# Designing an antibody Fv against rabphilin-3A

The target is a domain of rabphilin-3A, a protein involved in vesicle trafficking.

Target sequence: GSEANSYDSDQATTLGALEFSLLYDQDNSNLQCTIIRAKGLKPMDSNGLADPYVKLHLLPGASKSNKLRTKTLRNTRNPVWNETLQYHGITEEDMQRKTLRISVCDEDKFGHNEFIGETRFSLKKLKANQRKNFNICLERVI

The site spans a largely basic strand surface (K55, H57, L59, K67, R101, R120) and nearby loops, including M44–D45, K109–F115 and R140–I142.

Starting Fv: VH: EVQLVESGGGLVQPGGSLRLSCAASGFDFDIEDMVWVRQAPGKGLEWVAFINDDENKEYYADTMKGRFTISRDNSKNTLYLQMNSLRAEDTAVYYCTRKHPVTDAYDVWGQGTLVTVSS VL: DIQMTQSPSSLSASVGDRVTITCSASSSIDRVYWYQQKPGKSPKPWIYRTSNLLSGVPSRFSGSGSGTDFTLTISSLQPEDFATYYCQHDYSVPWTFGQGTKVEIK

Structure prediction before any mutation:
């Protein structure tokens, strides 16, 4: 079935809301990022439909392993991914110094991706071995 | 300070090759899409090539396809343009620029590097 | 490929004049971008997605249009507005620029 657009988003920002959770498994040096769903996404040029996916960047860093993404879902402003993406080899020093950037993008049929919104989270604020749940409003900075 | 600085321009004979570099600083280069634009002396702007941050999308103007290759090294904050089989009409100032993810406008430009193709 | 044709190619105007520059696409597109370039300098973004002014762009500038026909308008030309203006589309690859419109002091 399809998810209906909800007026509960009338009190959120105009870009949409993103639900995700983070878990740092300290013993295994593993940062788990579960991308749950988004609601009320507003594509920049679309008349109401998006092909959304989520990109993760672990900053600062230049390795291709610092970049992860979800699958693209089609024709929805209320995607449900329920997808866990994992960063391996993440030390406590990394957790003290790095920021996780999470961006939601619309996969455009004209061959360029369209940014919808983002959130950033400083990993030093995450307690080891304790799952933290997030439900945040997406932002754009011009 | 957000900055892009091109280098590697110069004089080259027709049929020759040249590699341009663009050094980036003051922003998170590895998450930004990048573009080359050129301008022949006394002429207008011409879009040359595009590469996204993931390096899985590369687009070229028709006259550059097969001759020019855009690439990036995110560990060095550097964008490149490899130009092969150069022709006189490739003579231009070459600019690197950043495509802003929200506006899609090219918001940061270098000062350009001159490429002259002459026998 | 979509060609972008600007009109006029150049114009001379006085401070205070209303100036209109047009940009015509060879086929229908959804939006245009405008850039300002002064001699010896790199271009600056000016208007994005047809009608939105970049930060720091004076409110005397406006953009409009749809389909194949787009305009940049300066309501009361100021000395710092003398420059060359370029439009560009990003509807399909290649993302071509117009040939430019040079605005000169009369």
């Amino acid at each position: 079935g399809s998810e209906a657009n909800s007026y509960d988003s009338d009190q959120a920002t105009t870009l949409g809301a993103l639900e995700f959770s983070l878990l740092y498994d300290q013993d295994n040096s593993n940062l788990q990022c579960t991308i749950i769903r988004a609601k009320g996404l507003k594509p920049m040029d679309s008349n109401g439909l998006a092909d959304p996916y989520v990109k993760l960047h672990l900053l600062p860093g230049a390795s291709k392993s610092n970049k992860l993404r979800t699958k693209t879902l089609r024709n929805t402003r209320n995607p449900v991914w329920n997808e866990t993406l994992q960063y391996h080899g993440i030390t406590e020093e990394d957790m003290q110094r790095k920021t996780l950037r999470i961006s939601v993008c619309d996969e455009d049929k004209f061959g360029h991706n369209e940014f919808i919104g983002e959130t950033r989270f400083s990993l030093k604020k995450l307690k080891a071995n304790q799952r933290k749940n997030f439900n945040i409003c997406l932002e754009r900075v011009i | 300070e957000v900055q892009l600085v091109e280098s590697g321009g110069g004089l080259v004979q027709p049929g020759g090759s040249l590699r341009l570099s663009c050094a980036a600083s003051g922003f998170d280069f590895d998450i930004e899409d990048m573009v080359w634009v050129r301008q022949a002396p006394g002429k207008g702007l011409e879009w040359v090539a595009f590469i996204n941050d993931d390096e899985n999308k590369e687009y070229y103007a028709d006259t550059m396809k097969g001759r020019f290759t855009i690439s990036r090294d995110n560990s060095k904050n550097t964008l490149y343009l490899q130009m092969n089989s150069l022709r006189a009409e490739d003579t231009a100032v070459y600019y690197c620029t950043r495509k802003h993810p929200v506006t899609d406008a090219y918001d940061v430009w270098g000062q350009g590097t001159l490429v002259t193709v002459s026998s | 490929d979509i060609q972008m044709t600007q009109s006029p190619s150049s114009l001379s105007a006085s401070v205070g004049d209303r100036v209109t520059i047009t940009c015509s696409a060879s086929s229908s597109i959804d939006r245009v971008y405008w850039y300002q370039q002064k001699p010896g300098k790199s271009p600056k973004p000016w208007i994005y997605r047809t009608s939105n002014l970049l930060s720091g762009v004076p409110s005397r500038f406006s953009g409009s249009g749809s389909g194949t026909d787009f305009t940049l308008t300066i309501s009361s030309l100021q000395p710092e507005d003398f420059a060359t203006y370029y439009c560009q589309h990003d509807y399909s690859v290649p993302w071509t620029f117009g040939q430019g419109t040079k605005v000169e002091i009369k």

Binder residues are marked HC (heavy chain) or LC (light chain), and unmarked residues belong to the target. Numbering is sequential along each chain. All structures are predicted, and each effect comes from comparing modelled interfaces rather than from measurement. Every variant is judged against the parent sequence, the best design so far.

## The CDRs around the strands and the D45 loop

What happens when HC D28Y is combined with LC R49K?

The predicted effect is negative. In the parent sequence, HC D28 in CDR-H1 forms a salt bridge with R120, while LC R49 in CDR-L2 lies against M44 and pairs with D45. Tyrosine removes the first charge, and lysine keeps the second on a shorter side chain. The variant cannot be placed reliably, so its contacts are unknown.

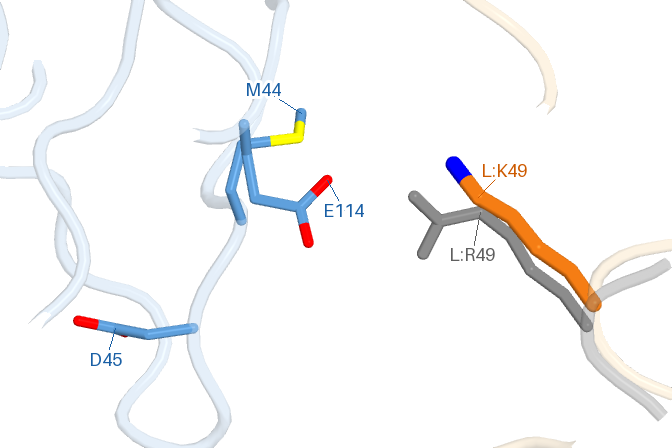
LC R49K near M44, D45 and E114, with the old side chain gray, the new one orange and target residues blue. Dashes in these pictures mark polar contacts in a single prediction; the discussion ignores those that don't recur across predictions.

How does HC D53W fare alongside LC W95N?

The modelled interface deteriorates sharply, and no dependable pose emerges. HC D53 in CDR-H2 bridges K55 and K67 and hydrogen-bonds to H57. A bulky, uncharged indole plausibly disrupts that network. LC W95 in CDR-L3 has no consistent target contact, but its replacement may also contribute.

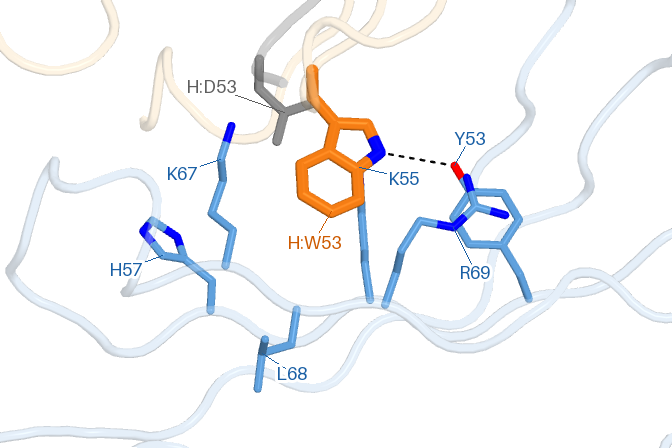
HC D53W beside K55, H57 and K67.

What do HC E55W and LC R49Y do together?

They are predicted to be strongly deleterious. HC E55 in CDR-H2 only grazes K64, whereas LC R49 has a salt bridge to D45 that tyrosine cannot make. With the variant's position uncertain, the loss cannot be traced to either mutation.

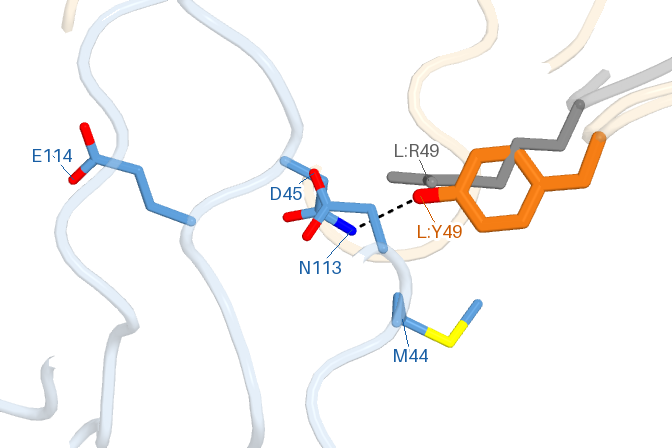
LC R49Y with M44, D45 and E114.

What about HC P101W with LC R31V?

This pair is predicted to diminish binding greatly. In the parent sequence, HC P101 in CDR-H3 rests on F115, and LC R31 in CDR-L1 pairs with D45. Tryptophan may be too large for this spot, and valine gives up the charge, but there is no trustworthy pose to confirm either idea.

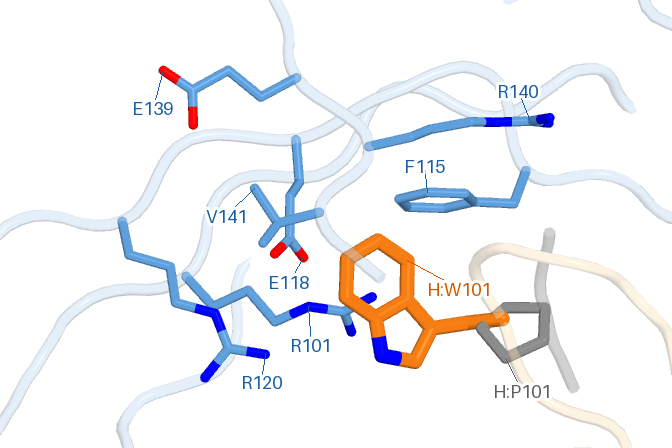
HC P101W near R101, F115 and R120.

What follows from HC K57H plus LC W95N?

The predicted effect is strongly negative, and the binding mode is unresolved. Neither HC K57 in CDR-H2 nor LC W95 touches the target consistently, so contacts do not explain this. Both variants carrying LC W95N fare poorly, suggesting that the tryptophan may support the loops or the pairing of the chains.

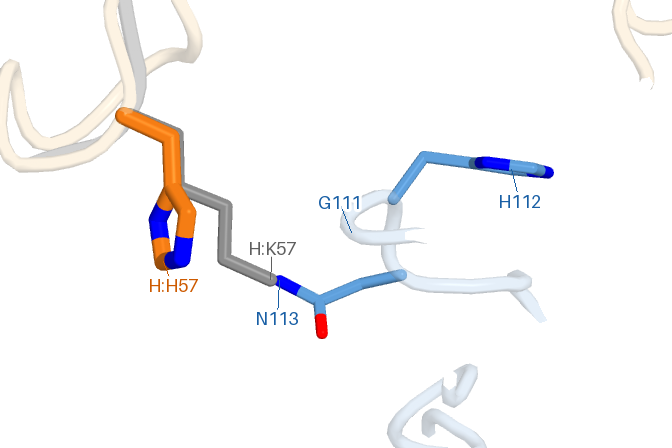
HC K57H, laid onto the parent sequence's pose, near G111, H112 and N113.

## CDR-H3 and CDR-H1 across the strand surface

How do HC P101E and LC S92D affect the design?

The modelled interface improves. HC E101 keeps proline's contact with F115 and adds salt bridges to K55 and R101, so an acid appears to suit this basic patch. LC D92 in CDR-L3 just reaches F110, which serine did not reliably do. HC T103 gains packing on I142, while HC D54 loses its bridge to K55. Both mutations enter the parent sequence.

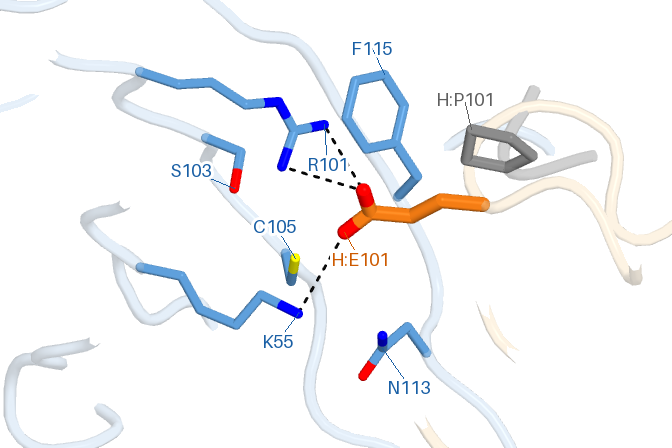
HC P101E among K55, R101 and F115.

What if HC E101P restores the proline, together with HC E32N?

The variant is predicted to be highly deleterious and has no reliable pose. Proline cannot maintain the bridges to K55 and R101. Yet the starting design docks with that proline, so HC E32N in CDR-H1 may matter too, although HC E32 makes no regular target contact.

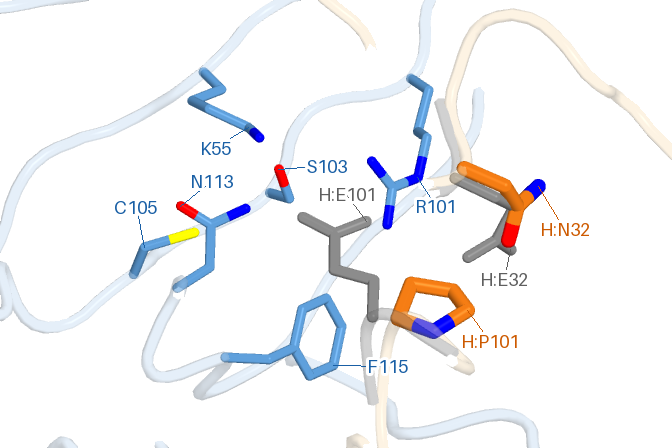
HC E101P and HC E32N, laid onto the parent sequence's pose, with K55, R101 and F115.

What results from HC I31M with HC E101R?

The pair is predicted to be neutral. HC M31 in CDR-H1 covers H57, L59 and R101, as isoleucine does. HC R101 trades glutamate's contacts for a bridge to E118, while sitting near the like charges of target R101 and R120. HC D54 regains K55, and HC D28 loses R120. These exchanges may roughly cancel, and the parent sequence stays.

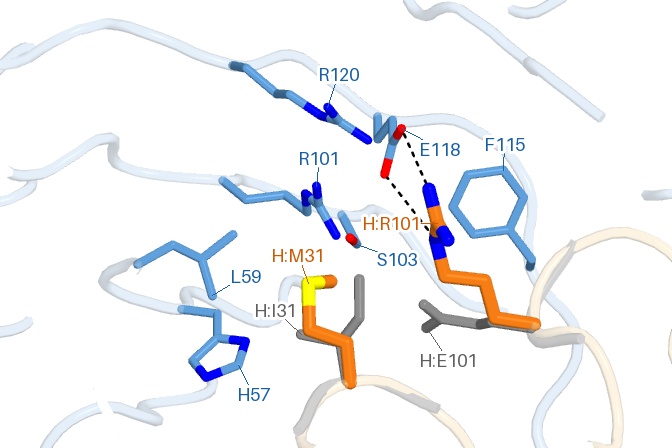
HC E101R and HC I31M with H57, L59, R101, E118 and R120.

And if HC I31M is paired with HC D28Y?

This combination is predicted to boost binding. HC Y28 gives up the R120 salt bridge but extends its packing from L59 to P60. HC M31 keeps the same three partners, and HC D30 now leans on K67. Broader nonpolar contact seems to suit this edge, though neither mutation is tested alone. Both are carried forward, and the result casts suspicion on LC R49K in the opening variant.

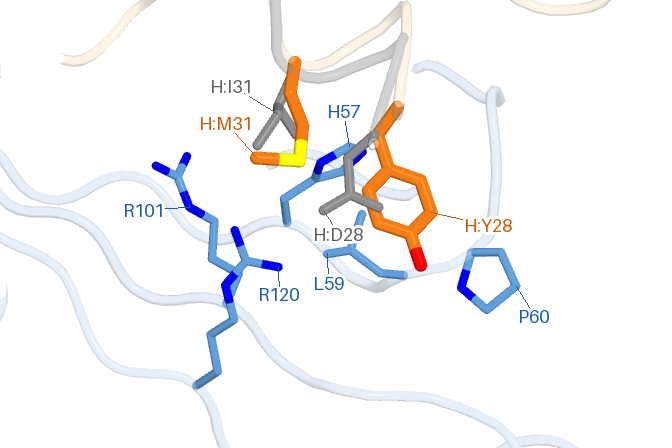
HC I31M and HC D28Y with H57, L59, P60 and R101.

## The CDRs along the target's loops

What is the effect of HC V102K with LC R49Y?

Predicted binding is essentially unchanged. HC V102 in CDR-H3 packs against F115, R140 and I142. Lysine retains the F115 and I142 contacts, bridges to E118 and hydrogen-bonds with R140 and V141, but approaches the positive R101 and R120. LC Y49 keeps M44 while losing arginine's bridges to D45 and E114. Gains may offset losses, so tyrosine is tolerable in this pairing. Neither mutation is kept.

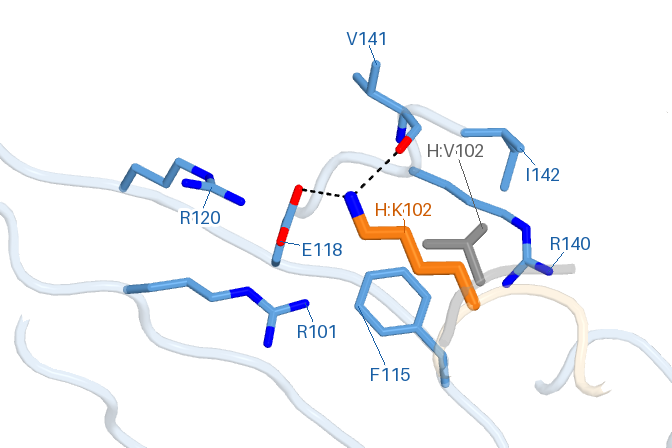
HC V102K among F115, E118, R120, R140 and I142.

How do HC D30S and LC D92E compare with the parent sequence?

Their predicted effect is neutral, and neither is adopted. HC S30 in CDR-H1 preserves the backbone hydrogen bond to K67, loses the packing there, and swaps a hydrogen bond to H57 for one to the G61 backbone. LC E92 loses only a faint touch on F110. Neither aspartate appears essential.

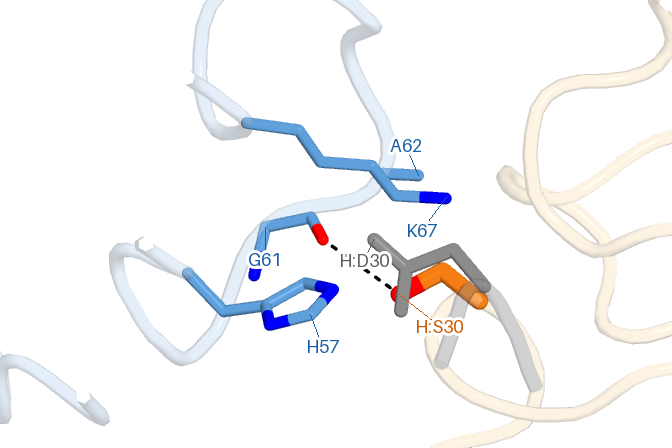
HC D30S near H57, G61 and K67.

What comes of HC E101K together with HC V102R?

The modelled interface deteriorates severely. HC K101 loses glutamate's bridges and F115 packing and sits near the like-charged K55. HC R102 reaches E118 and V141 but lies close to R101 and R120, and both it and HC T103 lose I142. Earlier variants tolerate one positive charge at either position, so two together may be too much for this basic surface.

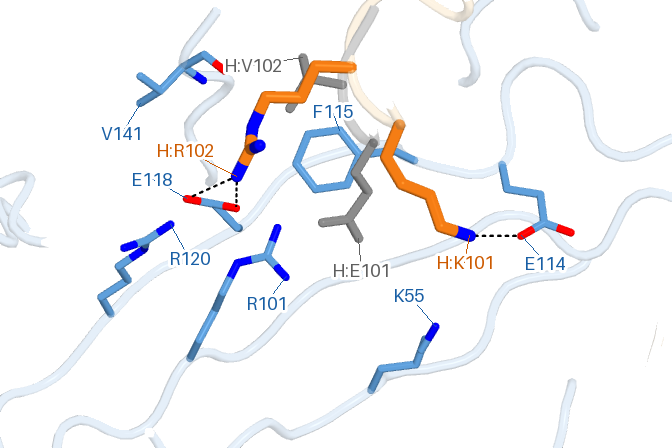
HC V102R and HC E101K with K55, R101, F115, E118 and R120.

How does the design respond to HC D104N and LC V93P?

The mutations are predicted to be beneficial. HC D104 in CDR-H3 sits near the like-charged E114; asparagine only brushes N113 and E114, presumably easing repulsion. LC P93 in CDR-L3 packs on F110, where valine has no lasting contact. LC D92 also settles against F110, and HC K99 gains a hydrogen bond to H112, while HC Y59 loses one to G111. The two mutations join the parent sequence, sharing the credit.

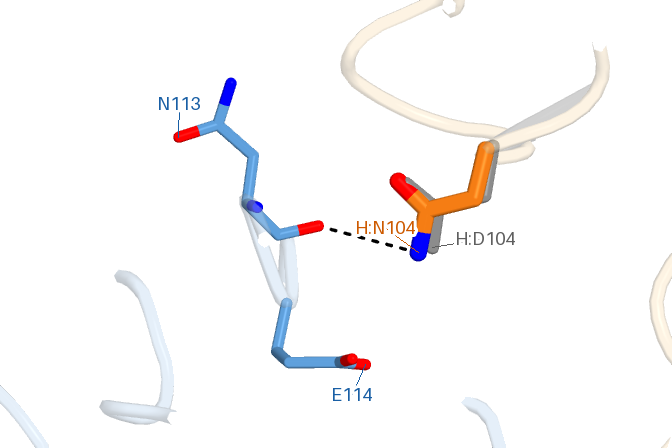
HC D104N beside N113 and E114.

What do HC D54P and HC T103I bring?

The predicted effect is negative, so neither is retained. Proline in CDR-H2 replaces the HC D54 salt bridge to K67 with a marginal contact, and HC D30 stops packing on K67. HC I103 in CDR-H3 rests on I142 just as threonine does. The weaker hold on K67 is the likelier cause.

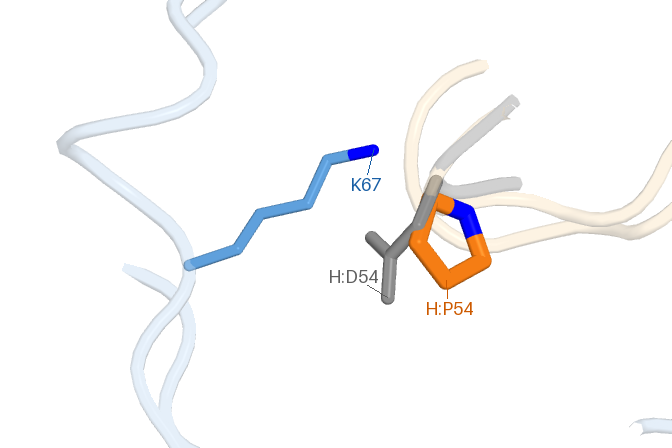
HC D54P next to K67.

## The interface as a whole

The best design carries HC D28Y, HC I31M, HC P101E, HC D104N, LC S92D and LC V93P. It is predicted to bind far better than the starting Fv, with moderate confidence in the modelled interface.

Its sequence: VH: EVQLVESGGGLVQPGGSLRLSCAASGFYFDMEDMVWVRQAPGKGLEWVAFINDDENKEYYADTMKGRFTISRDNSKNTLYLQMNSLRAEDTAVYYCTRKHEVTNAYDVWGQGTLVTVSS VL: DIQMTQSPSSLSASVGDRVTITCSASSSIDRVYWYQQKPGKSPKPWIYRTSNLLSGVPSRFSGSGSGTDFTLTISSLQPEDFATYYCQHDYDPPWTFGQGTKVEIK

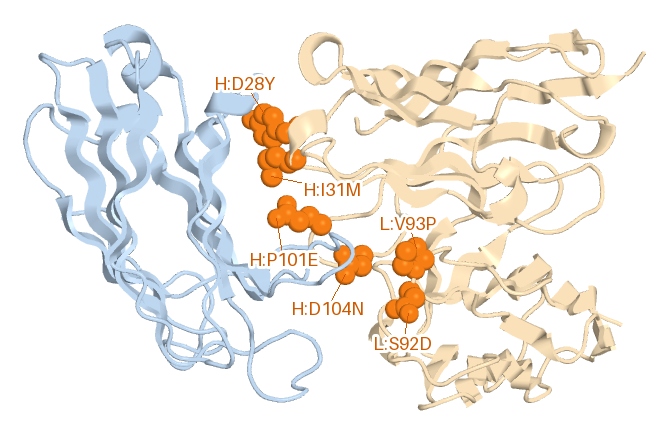
The final complex, with the target pale blue, the binder pale orange and side chains that differ from the start as orange spheres.

Because every variant changes two residues, preferences at single positions remain inferences. The predictions favor acids facing the basic strands: HC D53 at K55 and K67, HC D54 at K67, and HC E101 at R101. Opposite D45 and E114, they favor the arginines LC R31 and LC R49, with a neutral side chain at HC 104. Packing completes the interface, with HC Y28 and HC M31 around L59, HC V102 and HC T103 at I142, and LC P93 on F110.

The predictions argue against positive charges at both HC 101 and HC 102, tryptophan at HC 53 or HC 101, and proline at HC 54. They also suggest keeping LC W95, which rests on H112 in the best design, and perhaps HC E32, since a residue without steady target contacts may still help hold the binder in shape.